# Side-chain replacements in a nanobody against a Fido domain protein

The target is a Fido domain-containing protein from Enterobacteriaceae: MNYNFLAPELVIQLHDSILAITKGLPGVKEPELVEAVCSRVLNLAHYEGIDDVYTLAAMYLVAIARGHVFNDANKRTAAAAALFFLADNGIDTPDFMRLSEPTVLAAQGLMTVDDIAAVLRTL

The starting binder is a nanobody (VHH) of 125 residues: AVQLQASGGGFVQPGGSLRLSCAASGFTFSLYNMGWFRQAPGKEREFVSAITAIRGKTYYADSVKGRFTISRDNSKNTVYLQMNSLRAEDTATYYCAAKLFVARNFGDESEYLYWGQGTQVTVSS

Folding the sequences together gives this model.
């Protein structure tokens, strides 16, 4: 396991930073949801042998976008988390705005983890 | 309340050195790219240098490459600009600025959310 995974505290900090530049309601709905997202990605990587950095980044995006983890800004936080994960693991990140539509589609169930991973590879 | 406090400016002879500091508070420093800009009297503000939040990649304007070094210390919430081989044309007010790590155009002032009030650097014989 060679990757730096996201800590729940970091995901909350990403969300707070997104709210500083947008209007929205602060706070998490339930703190356990942030912990659950981070634990799920780590556990799937470990127990299912997922070693692809783009797939792991996509797992963060989908889980946060669909999970209603925060009161506001879930989709923007989801995109930021995926890009932070890629950057912290050595992958120079694409234009954040290019993730806006794919993240909306992922939240709606119209794009899967693998679809998002493919998008991340081509940005 | 967000605050960027730039310091370390002063008077220096050509060929001399100065080290600028910019202490940050009120936001999660480790998530922000940090930049330095400068403005000489009668001129537009211009990009000097930037350092990324993640993995600390550095960028420099052509006019300062090889003479200036940007660095950051996340444990102190501080960004630095080491200025060596100073020239008269480096005379300016130097501003530090912060933008969220996802913004990508380091020279575009409109992407920087937070700005310091500046520190004066004067290079004169």
């Amino acid at each position: 396991m060679n990757y730096n995974f996201l800590a729940p505290e970091l995901v909350i900090q990403l969300h707070d930073s997104i709210l500083a530049i947008t209007k929205g309601l602060p706070g998490v709905k339930e703190p356990e949801l942030v912990e659950a997202v981070c634990s799920r990605v780590l556990n799937l990587a470990h127990y299912e042998g997922i070693d692809d950095v783009y797939t792991l980044a996509a797992m963060y995006l989908v889980a946060i976008a669909r999970g209603h983890v925060f009161n506001d800004a879930n989709k923007r936080t989801a995109a930021a988390a995926a890009l932070f994960f890629l950057a912290d693991n050595g992958i120079d990140t694409p234009d954040f705005m290019r993730l806006s539509e794919p993240t909306v589609l992922a939240a709606q169930g119209l794009m899967t983890v693998d679809d998002i991973a493919a998008v991340l590879r081509t940005l | 309340a967000v605050q960027l406090q730039a310091s370390g400016g002063g008077f220096v002879q050509p060929g001399g050195s100065l080290r600028l500091s910019c202490a940050a508070s009120g936001f999660t420093f480790s998530l922000y790219n940090m930049g330095w800009f400068r403005q000489a009297p009668g001129k537009e503000r211009e990009f000097v240098s930037a350092i990324t939040a993640i993995r600390g990649k550095t960028y420099y304007a052509d006019s300062v490459k090889g003479r200036f070094t940007i660095s950051r210390d996340n444990s102190k919430n501080t960004v630095y600009l080491q200025m060596n081989s100073l020239r008269a044309e480096d005379t300016a007010t130097y501003y530090c600025a912060a933008k969220l790590f996802v913004a990508r155009n380091f020279g575009d002032e409109s992407e920087y959310l937070y700005w310091g009030q500046g520190t004066q650097v004067t290079v004169s014989s």

The site draws on two helical stretches of the target, L10 to I21 and A80 to D88, along with a loop from G90 to D95 and the helical residues just beyond it. The nanobody approaches with its three binding loops, CDR1, CDR2 and CDR3. Numbering runs sequentially along each chain and follows no antibody convention.

Structures and outcomes alike are computed, and nothing here has been measured in a laboratory. Each mutant is compared with the template, meaning the best design up to that point.

## Around target S17 and I21

The replacement L100F, in CDR3, is expected to enhance affinity. The binder's leucine rests against target I21, whereas the phenylalanine also reaches S17 and I18 on the same helix. A broad, flat ring probably covers more of this largely nonpolar surface and shields it from water. The mutant becomes the template.

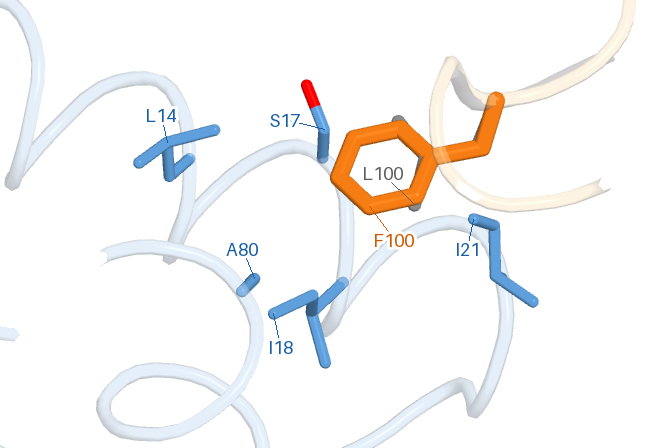
L100F is shown with the old side chain in gray, the new one in orange, and target L14, S17, I18, I21 and A80 in blue. Dashes in these pictures mark polar contacts in a single prediction; the discussion ignores those that don't recur across predictions.

In CDR1, Y32R comes out far behind in the prediction. The tyrosine lies against target S17, but the arginine mutant cannot be placed reliably on the target, so there are no new contacts to compare. A flexible, charged chain may be a poor substitute for a rigid ring here. The template keeps Y32.

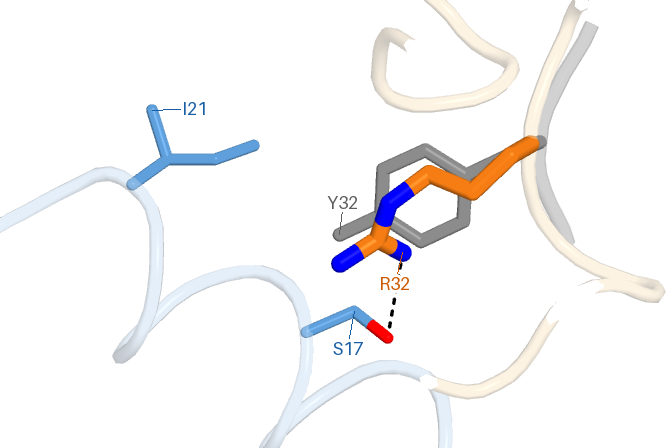
The binder's Y32R replacement is shown beside target S17 and I21.

With L113V, in CDR3, the design moves ahead in the prediction, and the valine is carried forward. Both side chains touch target I21, but in the mutant the binder's Y32 reaches I21 as well. Valine is shorter by one carbon and may leave room for the ring to settle against the helix. A replacement can thus change a neighbour's contacts while keeping its own.

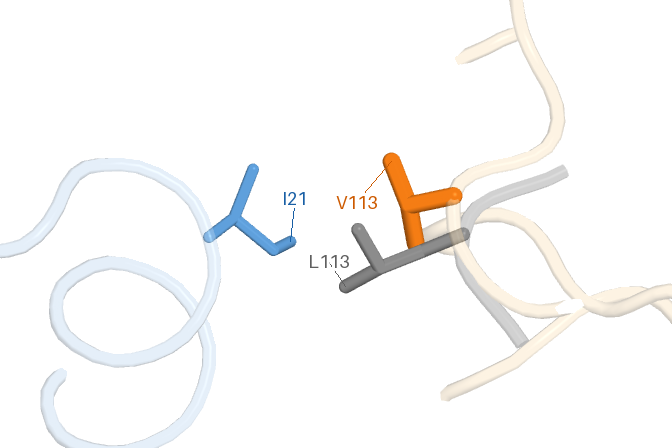
L113V is shown next to target I21.

## The two helices and the adjoining loop

The CDR2 replacement I54M is expected to reduce affinity sharply. Isoleucine sits against target F84, A87 and D88, and methionine keeps F84 and A87 but loses D88. Both residues are hydrophobic, so shape is the likelier cause: isoleucine branches at the β carbon, close to the backbone, while methionine is long and flexible. I54 stays.

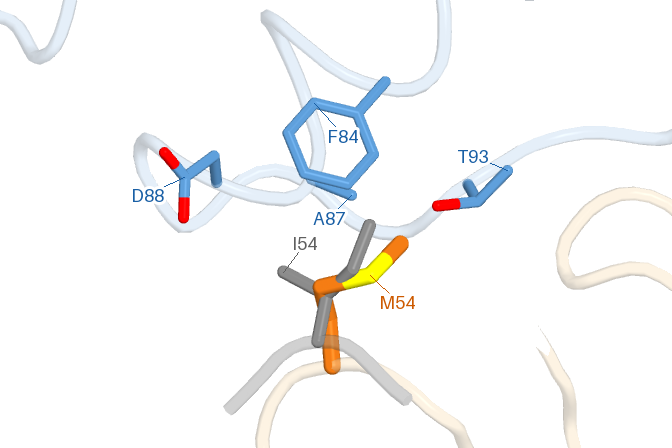
I54M is shown with target F84, A87, D88 and T93.

Y32L, in CDR1, falls far behind the template in the prediction and is set aside. The template's tyrosine now spans target S17 and I21, while the leucine mutant has no dependable modelled position on the target. Leucine is nonpolar and uncharged, which suggests that hydrophobic character alone cannot stand in for the ring.

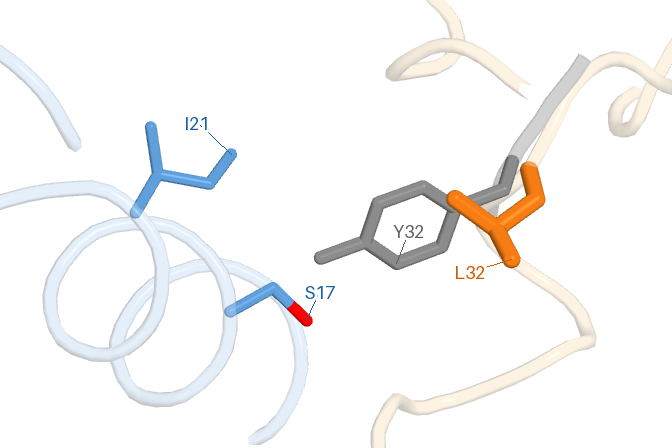
Y32L is shown beside target S17 and I21.

At the adjacent binder position, L31Y brings a large drop in expected affinity. Leucine fits among target Q13, L14 and F84, bridging the two helices. With tyrosine, the arrangement of the complex becomes uncertain. The space between the helices may be too tight for so large a side chain, although no reliable structure shows this. The template retains L31.

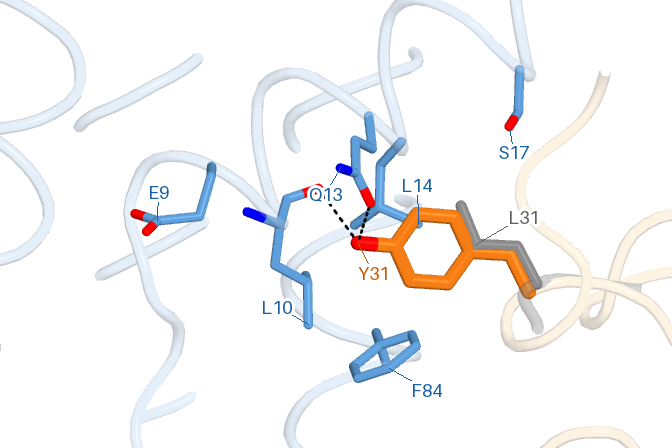
L31Y is shown among target L10, Q13, L14, S17 and F84.

The CDR3 mutant A103K comes out ahead in the prediction and becomes the template. Neither alanine nor lysine makes a lasting contact with the target. The difference appears at the binder's R104, which gives up target P94 and settles against D92, forming a salt bridge. The lysine may shift the binder's loop, or its positive charge may suit the acidic target loop nearby. Either effect would be indirect.

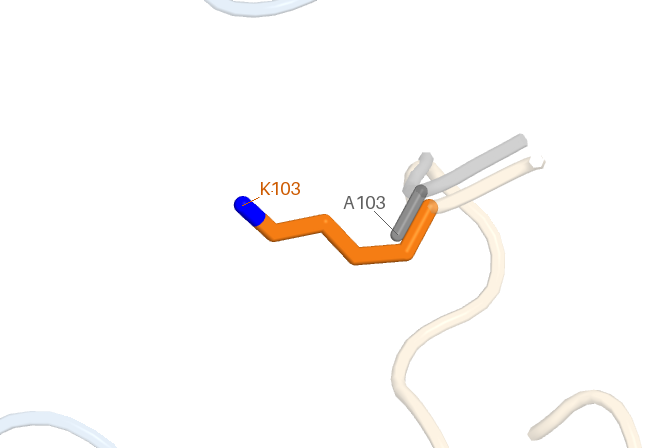
A103K is shown with no target residue close enough to be drawn.

Y32R, now made on the template carrying L100F/A103K/L113V, is expected to reduce affinity greatly. In place of the tyrosine's packing against target S17 and I21, there is again no trustworthy model of the complex. The intervening changes in CDR3 apparently do nothing to accommodate arginine, and the template is unchanged.

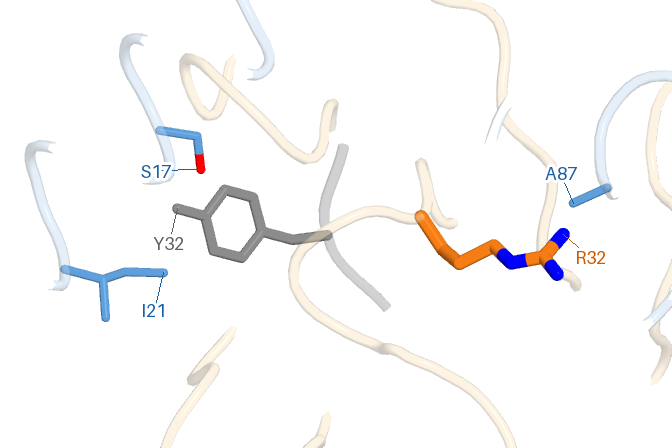
Y32R is shown with target S17, I21 and A87.

I54V, in CDR2, comes out about level in the prediction. Valine touches target F84, A87 and D88, just as isoleucine does. Both are β-branched, unlike methionine, so a compact branched shape seems to matter more than isoleucine's extra carbon. With no clear gain, the template keeps I54.

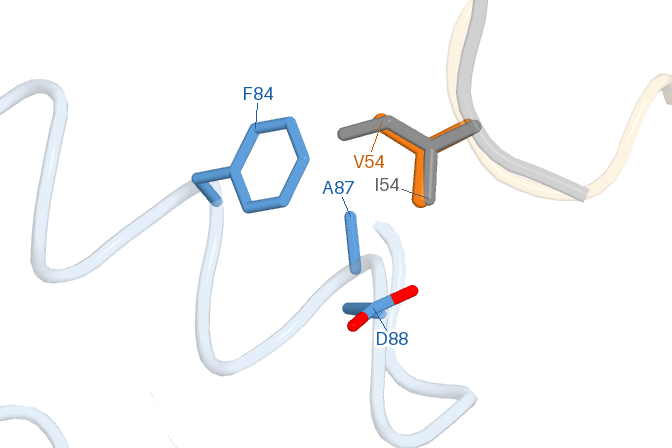
I54V is shown against target F84, A87 and D88.

## The surface around target L14

For the CDR1 mutant L31M, predicted affinity falls steeply. Methionine preserves the leucine's contacts with target Q13, L14 and F84 and extends to L10, but the binder's Y32 loses its contact with target S17. The longer chain may push CDR1 out of position, so touching more of the target need not mean fitting it better. L31 remains.

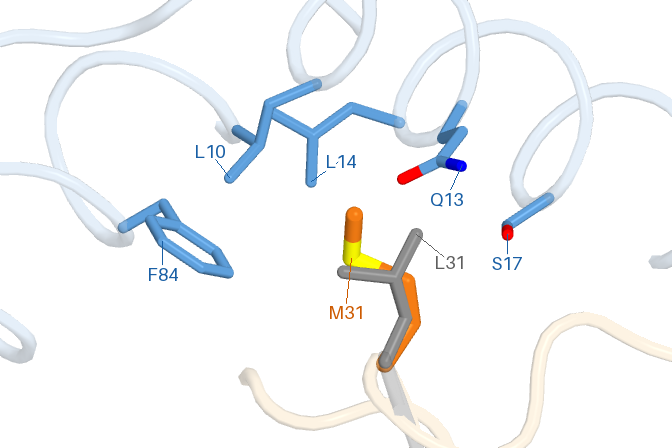
L31M is shown among target L10, Q13, L14, S17 and F84.

F100M, in CDR3, trails the template by a wide margin in the prediction. By this stage the phenylalanine lies across target L14, S17, I18, I21 and A80, whereas methionine reaches only S17 and I21. The loss spreads: binder Y32 parts from target I21, and binder F101 from target A80. The ring, which is retained, appears both to fill this space and to support its neighbours.

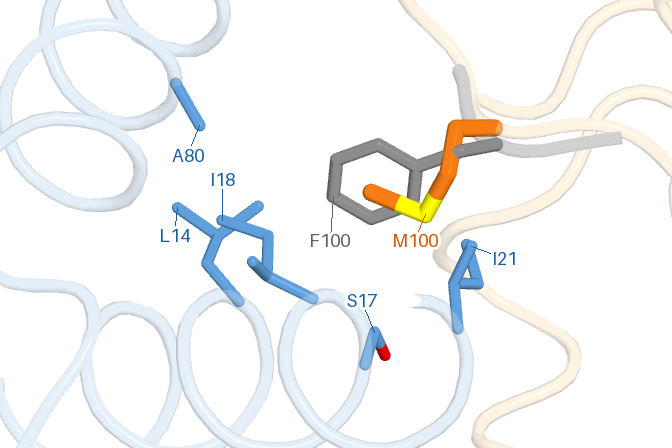
F100M is shown with target L14, S17, I18, I21 and A80.

One residue along CDR3, F101I is expected to reduce affinity severely. The phenylalanine occupies a hydrophobic patch formed by target L14, A80, L83 and F84. The isoleucine mutant finds no convincing placement, perhaps because a shorter, branched side chain cannot reach across that patch. The template keeps F101.

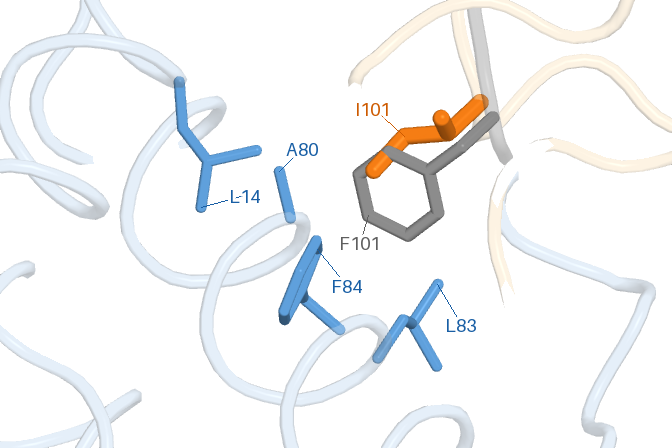
F101I is shown with target L14, A80, L83 and F84.

## From the I21 helix to the D92 loop

The CDR1 replacement Y32F puts the mutant ahead in the prediction and is carried forward. Phenylalanine meets target S17 and I21 just as tyrosine does, so the contacts do not explain the gain. One possibility is that the ring supplies the useful packing, while the tyrosine hydroxyl is partly withdrawn from water without finding a partner. This reading also fits the results for arginine and leucine, which lack a ring.

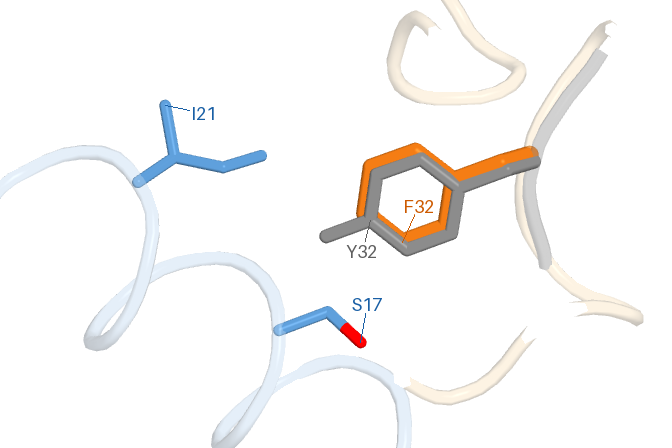
Y32F is shown beside target S17 and I21.

R104T, in CDR3, leaves expected affinity about where it was. In the current template, arginine lies along target D92, T93 and P94, with a salt bridge to D92 and a hydrogen bond to the T93 backbone. Threonine merely grazes P94, so the contacts alone would suggest a loss. The arginine's polar bonds may only just repay the cost of shedding water and immobilizing a long chain. R104 stays in the template.

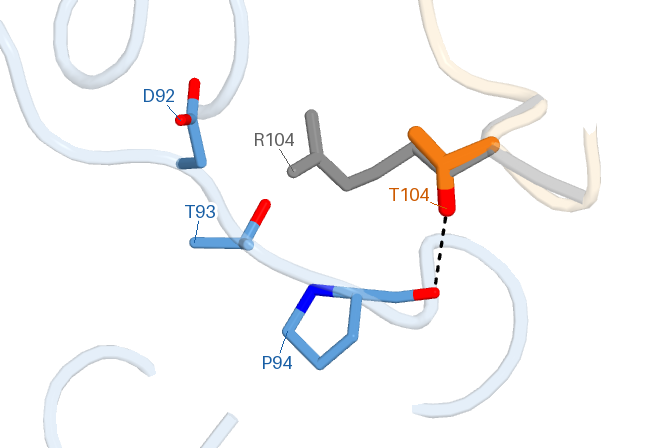
R104T is shown alongside target D92, T93 and P94.

The CDR3 mutant F100Y comes out behind in the prediction. Tyrosine still lies against target S17, I18 and I21 and forms a hydrogen bond to the L14 backbone, but it lacks the phenylalanine's packing against L14 and A80. The new bond probably fails to offset the lost packing and the cost of burying a hydroxyl. The penalty is smaller than that seen with methionine, consistent with a preference for a ring. F100 is kept.

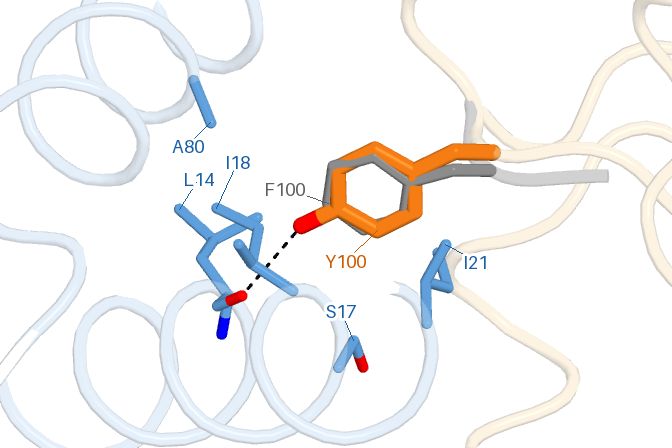
F100Y is shown with target L14, S17, I18, I21 and A80.

## Around target F84

I54F, in CDR2, is expected to lower affinity by a large margin and is not adopted. Phenylalanine touches the same target residues as isoleucine, F84, A87 and D88, yet the binder's F100 loses contact with target L14. The bulky ring may prop the nanobody away from its preferred seating. Together with methionine and valine, it points to a position suited to small, β-branched residues.

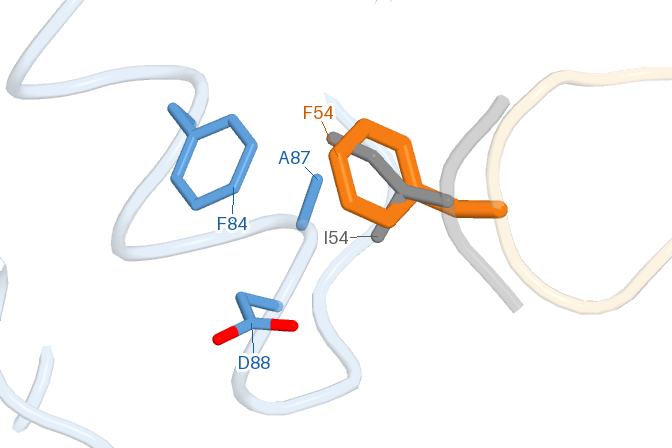
I54F is shown against target F84, A87 and D88.

With F101E, in CDR3, the mutant lands far behind in the prediction. Glutamate holds none of the ring's contacts with target L14, A80, L83 and F84, and forms no stable ones of its own. Binder F100 also loses target A80, and a new contact between binder K103 and target F96 does not compensate. A carboxylate is costly to remove from water and probably avoids this nonpolar patch. F101 remains in the template.

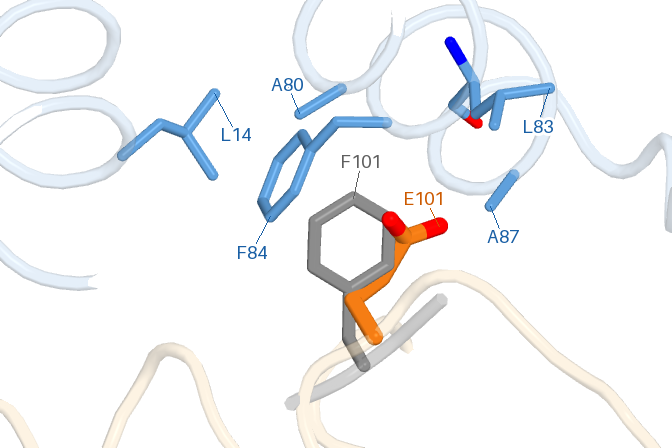
F101E is shown with target L14, A80, L83, F84 and A87.

The CDR1 replacement L31N makes little difference to predicted affinity. Asparagine keeps the leucine's contact with target L14, gives up Q13 and F84, and adds a hydrogen bond to S17, which may balance the lost packing. It resembles leucine in size and branching, whereas methionine and tyrosine are longer. Shape therefore seems more important here than polarity. The template keeps L31.

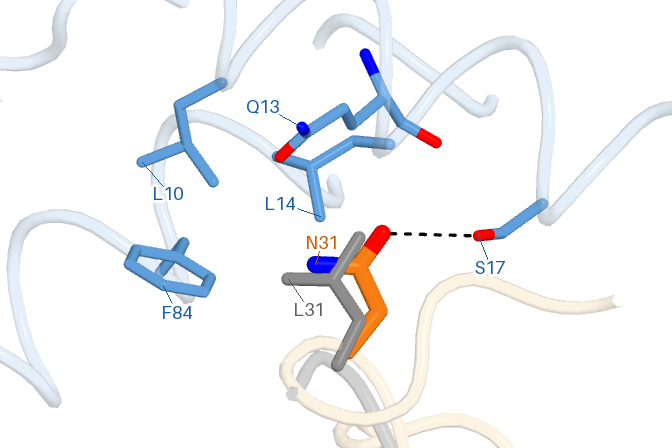
L31N is shown among target L10, Q13, L14, S17 and F84.

## The interface as a whole

The best design of the series is Y32F/L100F/A103K/L113V. It comes out far ahead of the starting nanobody in the prediction, and its interface is modelled with confidence.

Its sequence is: AVQLQASGGGFVQPGGSLRLSCAASGFTFSLFNMGWFRQAPGKEREFVSAITAIRGKTYYADSVKGRFTISRDNSKNTVYLQMNSLRAEDTATYYCAAKFFVKRNFGDESEYVYWGQGTQVTVSS

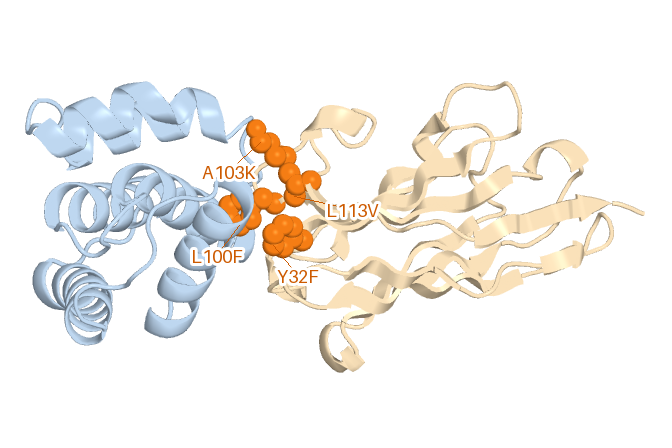
The whole complex is shown with the target in pale blue, the binder in pale orange, and the side chains that differ from the start as orange spheres.

Against this target, the predictions favor phenylalanines at binder positions 32, 100 and 101, covering the largely nonpolar face of the two helices. F101 fills the patch at target L14, A80, L83 and F84, F100 stretches from that patch to target I21, and F32 covers target S17 and I21. Every aliphatic or charged alternative examined at these positions fares worse, as does tyrosine at 32 and 100.

Beside the rings, the predictions favor compact side chains: leucine or asparagine at binder position 31, isoleucine or valine at 54, and valine over leucine at 113. Methionine and bulky aromatic residues are best avoided at 31 and 54, even where they preserve the local contacts.

Near the target's acidic loop, the predictions prefer lysine to alanine at binder position 103, although it makes no steady contact. Binder R55, K57 and R104 all form modelled salt bridges with target D92, but threonine does about as well at 104, and the contributions of R55 and K57 are untested. Expected affinity depends most clearly on well-fitted rings against the helices, with neighbours small enough to let them sit closely.